Interviewer: The target is ribosome hibernation promoting factor from Verrucomicrobiota: MKDRTNDIIISGHNLDLTKALKSMVIEKVSKLFEHENHIIRIRVELSTRQSNHVKEHLAKGLVEIKGKDLVANVSSEDLYKSIDLLETKLDRMLRRRSRLRVLKRKQPHSLDIPAEIPKVQSA

The starting nanobody, numbered sequentially, is: QVQLQESGGGLVQAGGSLRLSCAASGSTISGNPVGWYRQAPGKQREFVAISAGGREYYAGSVKGRFTISRDNAKNTVYLQMNSLEPEDTAVYYCNVEEGGSDYWGQGTQVTVSA

Here is the predicted structure of the unmutated complex.
Amino acid sequence: MKDRTNDIIISGHNLDLTKALKSMVIEKVSKLFEHENHIIRIRVELSTRQSNHVKEHLAKGLVEIKGKDLVANVSSEDLYKSIDLLETKLDRMLRRRSRLRVLKRKQPHSLDIPAEIPKVQSA
Amino acid sequence: QVQLQESGGGLVQAGGSLRLSCAASGSTISGNPVGWYRQAPGKQREFVAISAGGREYYAGSVKGRFTISRDNAKNTVYLQMNSLEPEDTAVYYCNVEEGGSDYWGQGTQVTVSA
């Protein structure tokens, strides 16, 4: 497996980026490269926000891809949960993008088939 | 302040099992994120498992085979490793996060032979 760790940039805002935290992010995010060859870089921004005694843990991911970038934002009550949710959301977006590319390549013109072709949303 | 001591490593054949323990002192593990990380020769230390916020998180390569648990009364963290593979060979480190800082043990060697 190619090591893409140098193509993952992690930053923190209002929190301490520990070695443990960085390691988890790298592990979760690294598998995203396996689903898509055209990823140039992944940026992950972790932060906390407090409002009225409620602490939110925010995770933002930017996947730089040849063509259009993908951006996801998640929040939850726990930072490790937010990292897990971010990876899940980015994975879903990448799989959708890959599906649309395959569909477009196999069927370069719109097919006017009344049934059996799932509707696919453009991103 | 936090001191961690890992134990339970050793040599095991592929398909075997080991249970790692990490005894903590100088602070309680209750309410703090705790985890296991590993480092193979020539590689960076990598995430294996974390217990935080009442949830457990695993690296994809160990999910379904490894289980993290804790015993707050003994101030101890465990990693049950089943169906071990040669690729699991590494020094395993215990981690506790307290006050925004990482605390690490000295590590315990796990060697899985074919």
């Amino acid at each position: 497996m190619k090591d893409r760790t140098n193509d993952i940039i992690i930053s923190g805002h209002n929190l301490d980026l520990t070695k443990a935290l960085k390691s988890m992010v790298i592990e979760k995010v690294s598998k995203l490269f396996e689903h898509e060859n055209h990823i140039i870089r992944i940026r992950v921004e972790l932060s906390t926000r407090q409002s009225n005694h409620v602490k939110e843990h925010l995770a933002k991911g930017l996947v730089e891809i040849k063509g259009k970038d993908l951006v996801a934002n998640v929040s939850s009550e726990d930072l490790y949960k937010s990292i897990d949710l971010l990876e899940t959301k980015l994975d879903r977006m990448l799989r959708r993008r890959s599906r649309l590319r395959v569909l477009k390549r196999k069927q370069p013109h719109s097919l006017d088939i009344p049934a059996e072709i799932p509707k696919v949303q453009s991103a | 302040q936090v001191q961690l001591q890992e134990s339970g490593g050793g040599l095991v054949q592929a398909g075997g099992s080991l249970r790692l323990s990490c005894a903590a002192s100088g602070s309680t593990i209750s309410g703090n994120p705790v985890g296991w990380y590993r480092q193979a020769p020539g590689k960076q230390r990598e995430f294996v498992a974390i217990s935080a916020g009442g949830r457990e998180y695993y690296a994809g390569s160990v999910k379904g085979r490894f289980t993290i648990s804790r015993d707050n009364a003994k101030n101890t963290v465990y990693l049950q490793m089943n169906s071990l593979e040669p690729e699991d060979t590494a020094v395993y480190y215990c981690n506790v996060e307290e006050g925004g800082s990482d605390y690490w043990g000295q590590g315990t060697q796990v060697t899985v032979s074919a």

Designer: Every structure and outcome here is a computed prediction rather than a measurement.

Interviewer: What happens with p.Pro33Asp and p.Tyr57Phe in the binder?

Designer: The pair is a large predicted loss. In the parent, our best design so far, CDR1's Pro33 rests on target Tyr80. CDR2's Tyr57 lies against target Met24, Tyr80, Lys81 and Asp84, and hydrogen-bonds to the Lys81 backbone. The variant has no reliable pose. Losing the hydroxyl or putting a charge beside Tyr80 could be responsible.

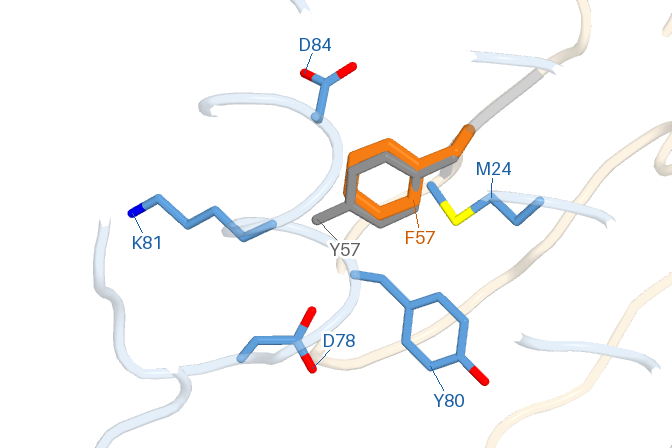
The p.Tyr57Phe edit is overlaid on the parent's pose, with the old side chain gray, the new one orange and target residues, including Tyr80 and Lys81, blue. Throughout, dashed lines are the polar contacts of just the one model drawn; a bond that most other predictions lack is treated as absent in the text.

Interviewer: What about p.Ala52Ser in CDR2?

Designer: It is favored by the calculation and becomes the parent. Serine keeps alanine's contact with target Tyr80 and adds a hydrogen bond to target Asp78, whose carboxylate plausibly suits a small donor. Elsewhere, binder Arg45 gains a backbone hydrogen bond to target Ser23, while binder Phe47 and Tyr57 stop packing against target Ser23 and Met24, respectively.

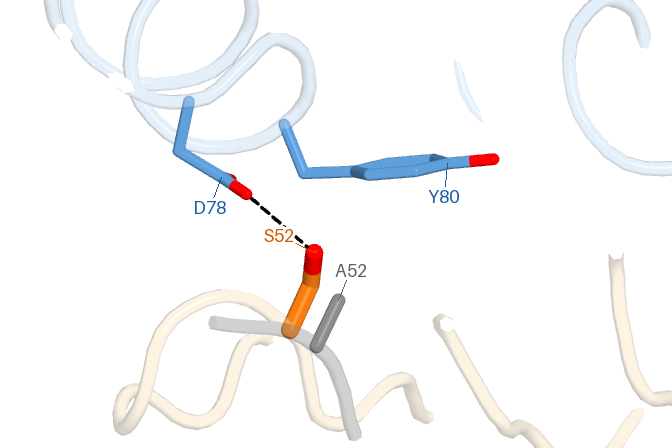
The p.Ala52Ser edit appears beside target Asp78 and Tyr80.

Interviewer: And p.Gly53Asn next door?

Designer: That is a predicted loss. Glycine only grazes target Asp78, whereas asparagine presses against it and forms a hydrogen bond. Binder Tyr57 also regains target Met24. These added contacts don't explain the result, though the loop may need glycine's backbone freedom.

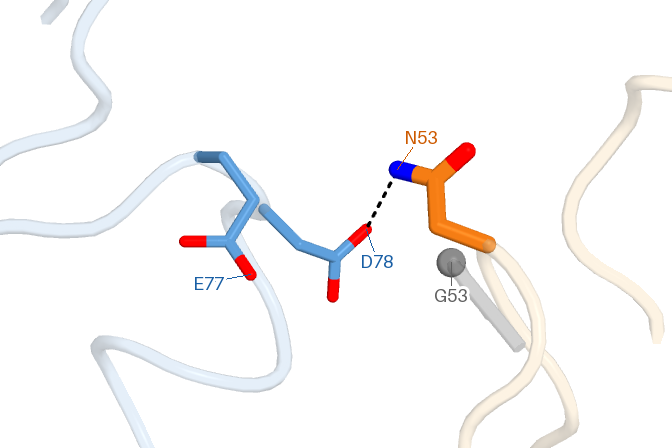
Target Glu77 and Asp78 are drawn with p.Gly53Asn.

Interviewer: How does p.Gly31Asn in CDR1 fare?

Designer: The prediction is essentially unchanged, so the parent stays. Neither residue makes a lasting contact with the target, which may be why the swap is tolerated.

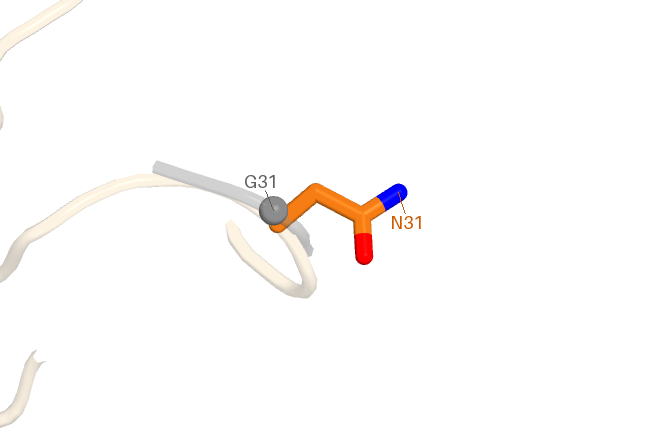
The p.Gly31Asn edit has no target residue near enough to draw.

Interviewer: What comes of p.Ser52Ala with p.Ser101Lys?

Designer: This step is disfavored by the calculation. Alanine still meets target Tyr80 but loses the hydrogen bond to Asp78, and binder Arg45 loses its bond to target Ser23. Binder Tyr57 picks up target Met24 and a bond to Asp78. In CDR3, position 101 only brushes target Thr18 either way. Since Ser52 helps on its own, its removal is the likelier cause.

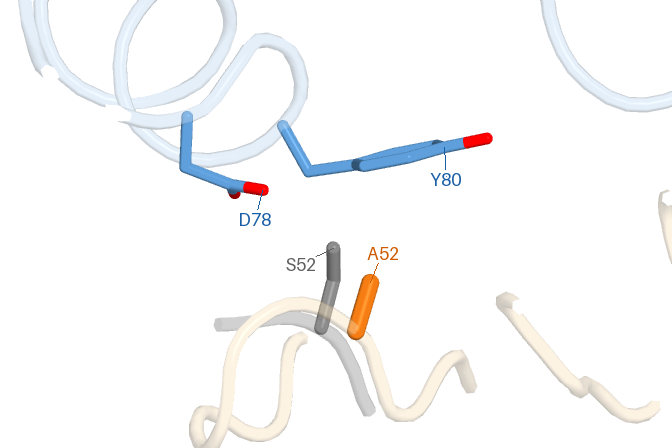
The p.Ser52Ala edit is shown with target Asp78 and Tyr80.

Interviewer: What does p.Tyr57Pro do?

Designer: It brings a large predicted loss, and the binder can't be placed with confidence. Proline removes the ring that lies against target Tyr80, Lys81 and Asp84, along with its hydrogen-bonding hydroxyl. It also constrains the backbone and may distort CDR2.

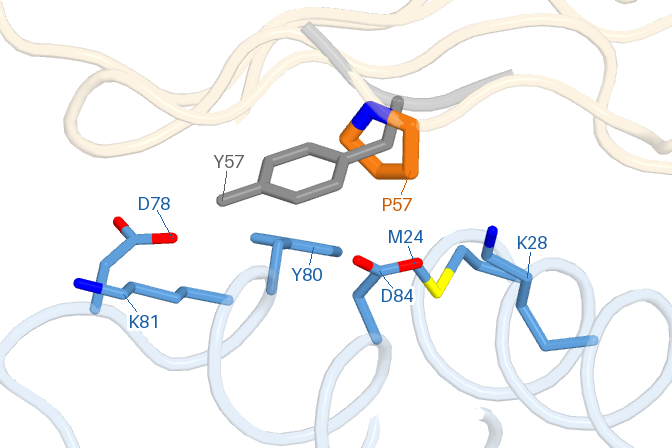
Overlaid on the parent's pose, p.Tyr57Pro appears near target Tyr80, Lys81 and Asp84.

Interviewer: And p.Arg55Asp together with p.Asn95Leu?

Designer: They come out about even and aren't kept. CDR2's Arg55 forms a salt bridge with target Glu77 but also lies against the positive target Lys81; aspartate holds neither contact. In CDR3, Leu95 settles against target Ala20, which asparagine hardly reaches. Binder Tyr57 gains target Met24 but loses its bond to Lys81, and binder Asp102 loses its bond to target Lys19 and its packing against Ala20. These changes may cancel.

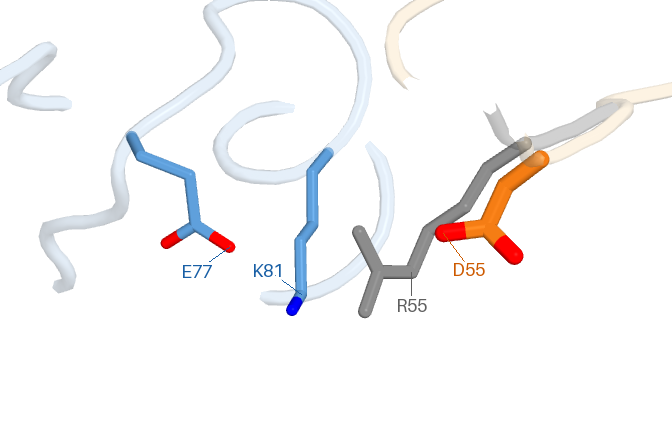
Target Glu77 and Lys81 accompany p.Arg55Asp.

Interviewer: How about p.Ile50Trp and p.Tyr58Gln, both in CDR2?

Designer: They are strongly disfavored by the calculation, leaving no dependable pose. In the parent, Ile50 sits against target Tyr80, while Tyr58 only skims target Lys28. Tryptophan may be too bulky beside Tyr80, but this step doesn't separate the edits.

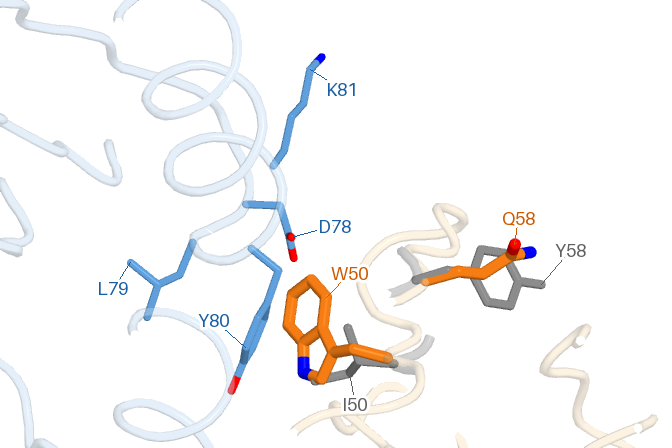
The p.Ile50Trp and p.Tyr58Gln variant is laid onto the parent's pose, with target Asp78 through Lys81.

Interviewer: What happens with p.Ser52Asn?

Designer: The predicted loss is large. Like serine, asparagine hydrogen-bonds to target Asp78 and touches Tyr80, but the pose shifts and binder Arg45 loses its backbone bond to target Ser23. The larger amide may keep those local contacts only by displacing the binder.

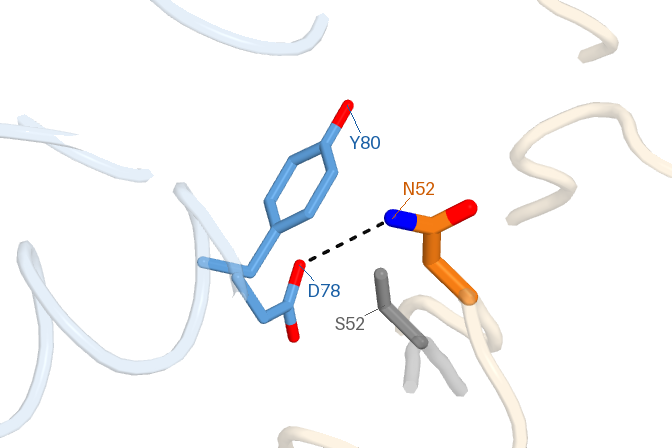
The p.Ser52Asn edit sits beside target Asp78 and Tyr80.

Interviewer: And p.Gly53Phe with p.Gly100Pro?

Designer: Together they give a large predicted loss, with no trustworthy placement. The parent's Gly53 grazes target Asp78, and CDR3's Gly100 lightly touches target Asp16 and Thr18. A bulky ring or a rigid proline could upset the shape of these loops.

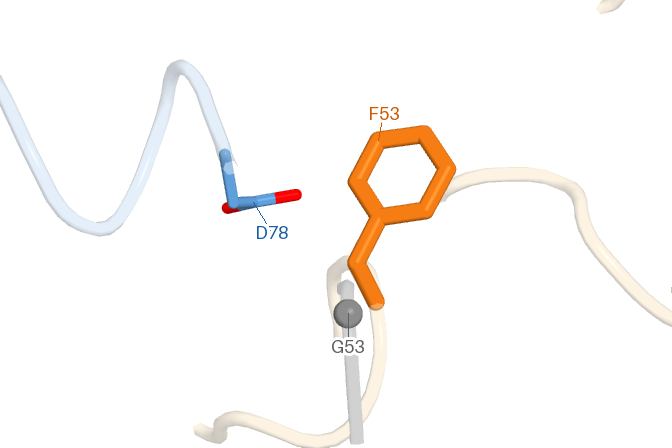
Target Asp78 is drawn with p.Gly53Phe, superimposed on the parent's pose.

Interviewer: What about p.Ser52Val plus p.Tyr58Trp?

Designer: The calculation strongly disfavors them, and the pose is uncertain. Valine is branched and lacks the hydroxyl that binder Ser52 offers target Asp78, so it may fit poorly beside Tyr80. Binder Tyr58 scarcely meets target Lys28, but a larger ring there could also contribute.

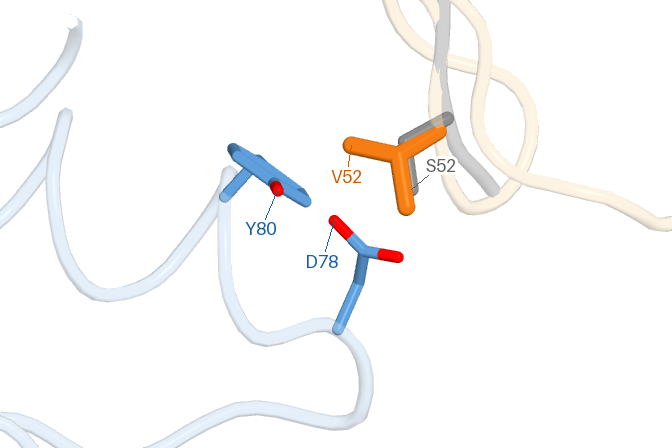
On the parent's pose, p.Ser52Val is shown near target Asp78 and Tyr80.

Interviewer: How does p.Gly100Asp do?

Designer: It is a large predicted loss, with no convincing pose. Binder Gly100 lies at the edge of target Asp16 and Thr18. Aspartate might be repelled by Asp16, or the loop might have trouble accepting any side chain.

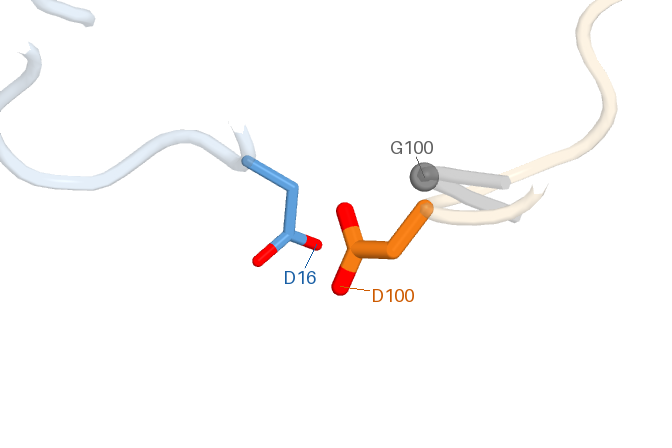
The p.Gly100Asp edit is overlaid on the parent's pose beside target Asp16.

Interviewer: What follows from p.Tyr57Arg and p.Ala59Leu?

Designer: This CDR2 pair is heavily disfavored by the calculation and can't be positioned reliably. Arginine replaces the ring against target Tyr80, Lys81 and Asp84 with a flexible chain that Lys81 could repel. Leucine adds bulk where alanine meets target Glu27. Either could do the damage.

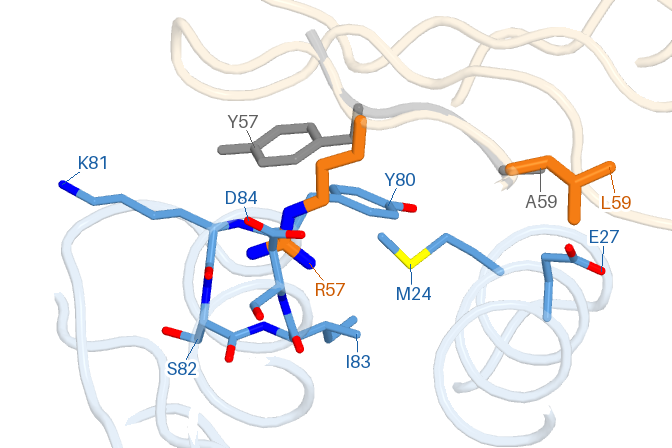
The p.Tyr57Arg and p.Ala59Leu edits are laid onto the parent's pose near target Glu27, Tyr80, Lys81 and Asp84.

Interviewer: And p.Ile50Lys?

Designer: A large predicted loss results, with the pose unresolved. Isoleucine gives target Tyr80 a compact, nonpolar surface. Lysine would probably bury a charge there, which is costly without a compensating partner.

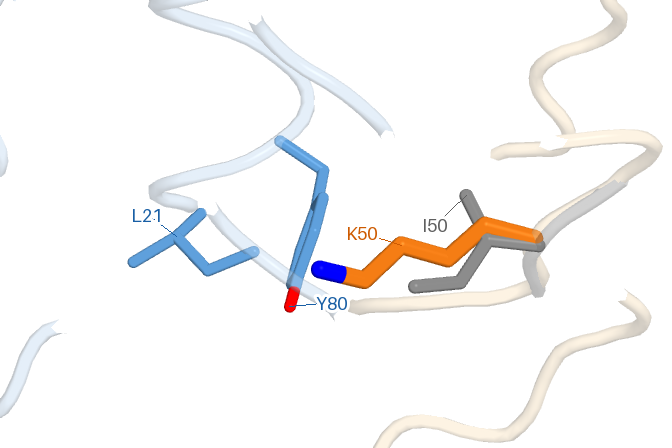
Target Leu21 and Tyr80 appear with p.Ile50Lys, placed on the parent's pose.

Interviewer: What about p.Arg55Asn with p.Ser101Gly?

Designer: The calculation is about neutral, and the parent stays. Asparagine gives up arginine's contacts with target Glu77 and Lys81, perhaps shedding an attraction and a repulsion together. Position 101 still just brushes target Thr18, and binder Tyr57 loses its bond to the target's Lys81 backbone.

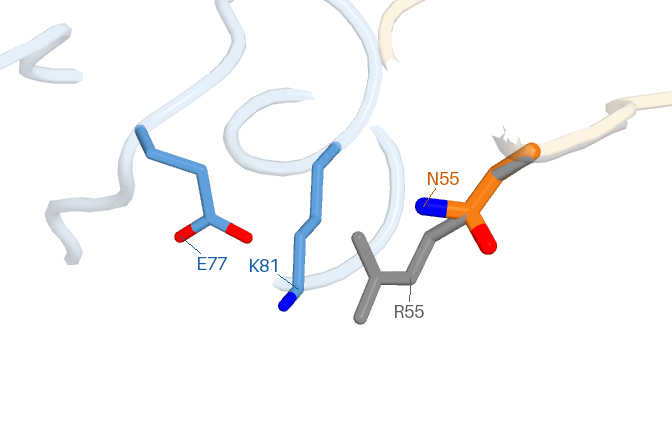
The p.Arg55Asn edit is drawn with target Glu77 and Lys81.

Interviewer: What does p.Gly100Leu give?

Designer: It gives a large predicted loss. Glycine's faint contacts with target Asp16 and Thr18 give way to an uncertain pose. Since uncharged leucine fails as aspartate does, limited room or backbone geometry is a better explanation than charge alone.

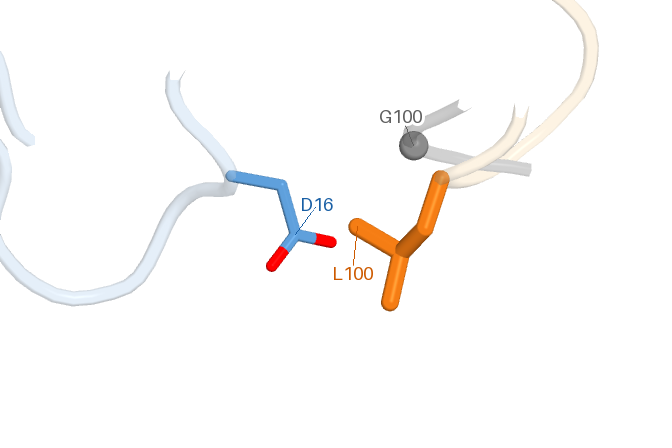
Superimposed on the parent's pose, p.Gly100Leu appears beside target Asp16.

Interviewer: And p.Val34Ala with p.Glu98Arg?

Designer: The pair is a predicted gain, and both edits join the parent. Neither position 34 in CDR1 nor 98 in CDR3 steadily touches the target, before or after, so contacts don't explain it. Loop shape or overall charge might matter, but neither edit can be credited alone.

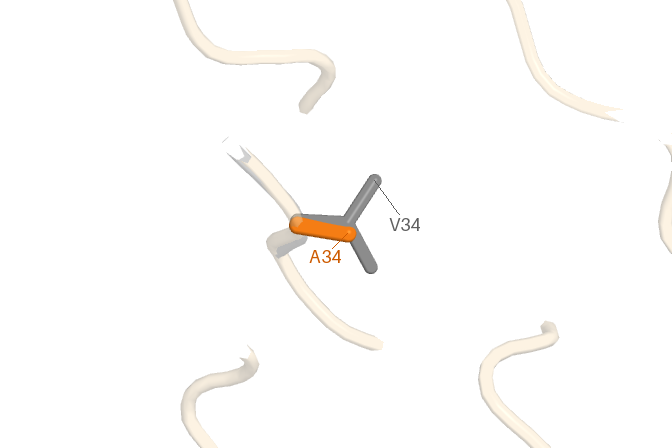
The p.Val34Ala edit is shown with no target residue close enough to include.

Interviewer: How does p.Pro33Phe fare?

Designer: It is strongly disfavored by the calculation, and no reliable pose emerges. Binder Pro33 offers target Tyr80 a small, rigid ring. Phenylalanine is also nonpolar, but may crowd Tyr80 or let CDR1 change shape.

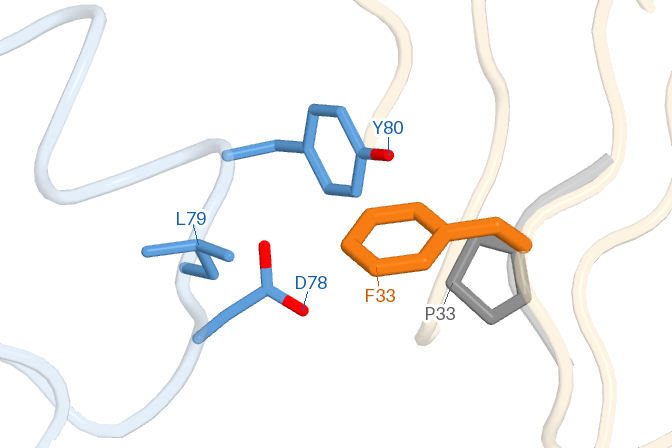
The p.Pro33Phe edit is overlaid on the parent's pose with target Asp78, Leu79 and Tyr80.

Interviewer: Which design comes out best overall?

Designer: The one carrying p.Val34Ala, p.Ala52Ser and p.Glu98Arg, a large predicted gain over the start with a confidently modelled interface: QVQLQESGGGLVQAGGSLRLSCAASGSTISGNPAGWYRQAPGKQREFVAISSGGREYYAGSVKGRFTISRDNAKNTVYLQMNSLEPEDTAVYYCNVERGGSDYWGQGTQVTVSA

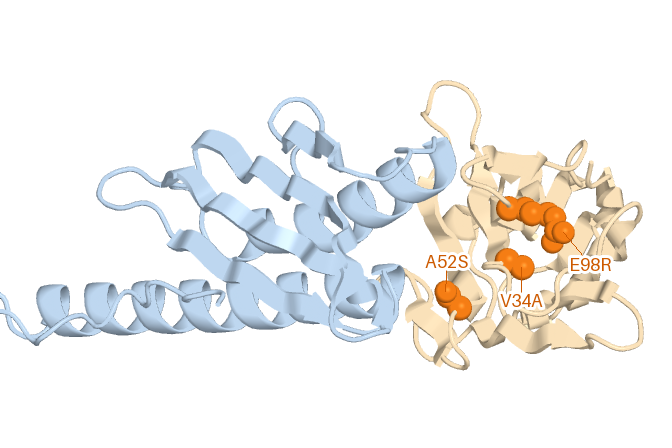
The whole final complex shows the target in pale blue, the binder in pale orange and side chains changed from the start as orange spheres.

Interviewer: What does this target want from a binder?

Designer: The predictions favor surrounding target Tyr80 with compact, nonpolar Pro33 and Ile50, aromatic Tyr57, and a small donor, Ser52, that reaches target Asp78. In CDR3, acidic Glu97 hydrogen-bonds to target Thr18 and Tyr80, and Asp102 to target Thr18 and the Lys19 and Ala20 backbone. The framework aromatics Tyr37, Phe47 and Trp104 cover the target helix from Ala20 to Glu27, though no step tests these acidic or framework residues.

The predictions also favor keeping the binder's glycines at 53 and 100, and Ala34 with Arg98 as a pair, while positions 31 and 55 look tolerant. They argue against a bulky ring at 33, lysine at 50, proline at 57 and side chains larger than serine at 52.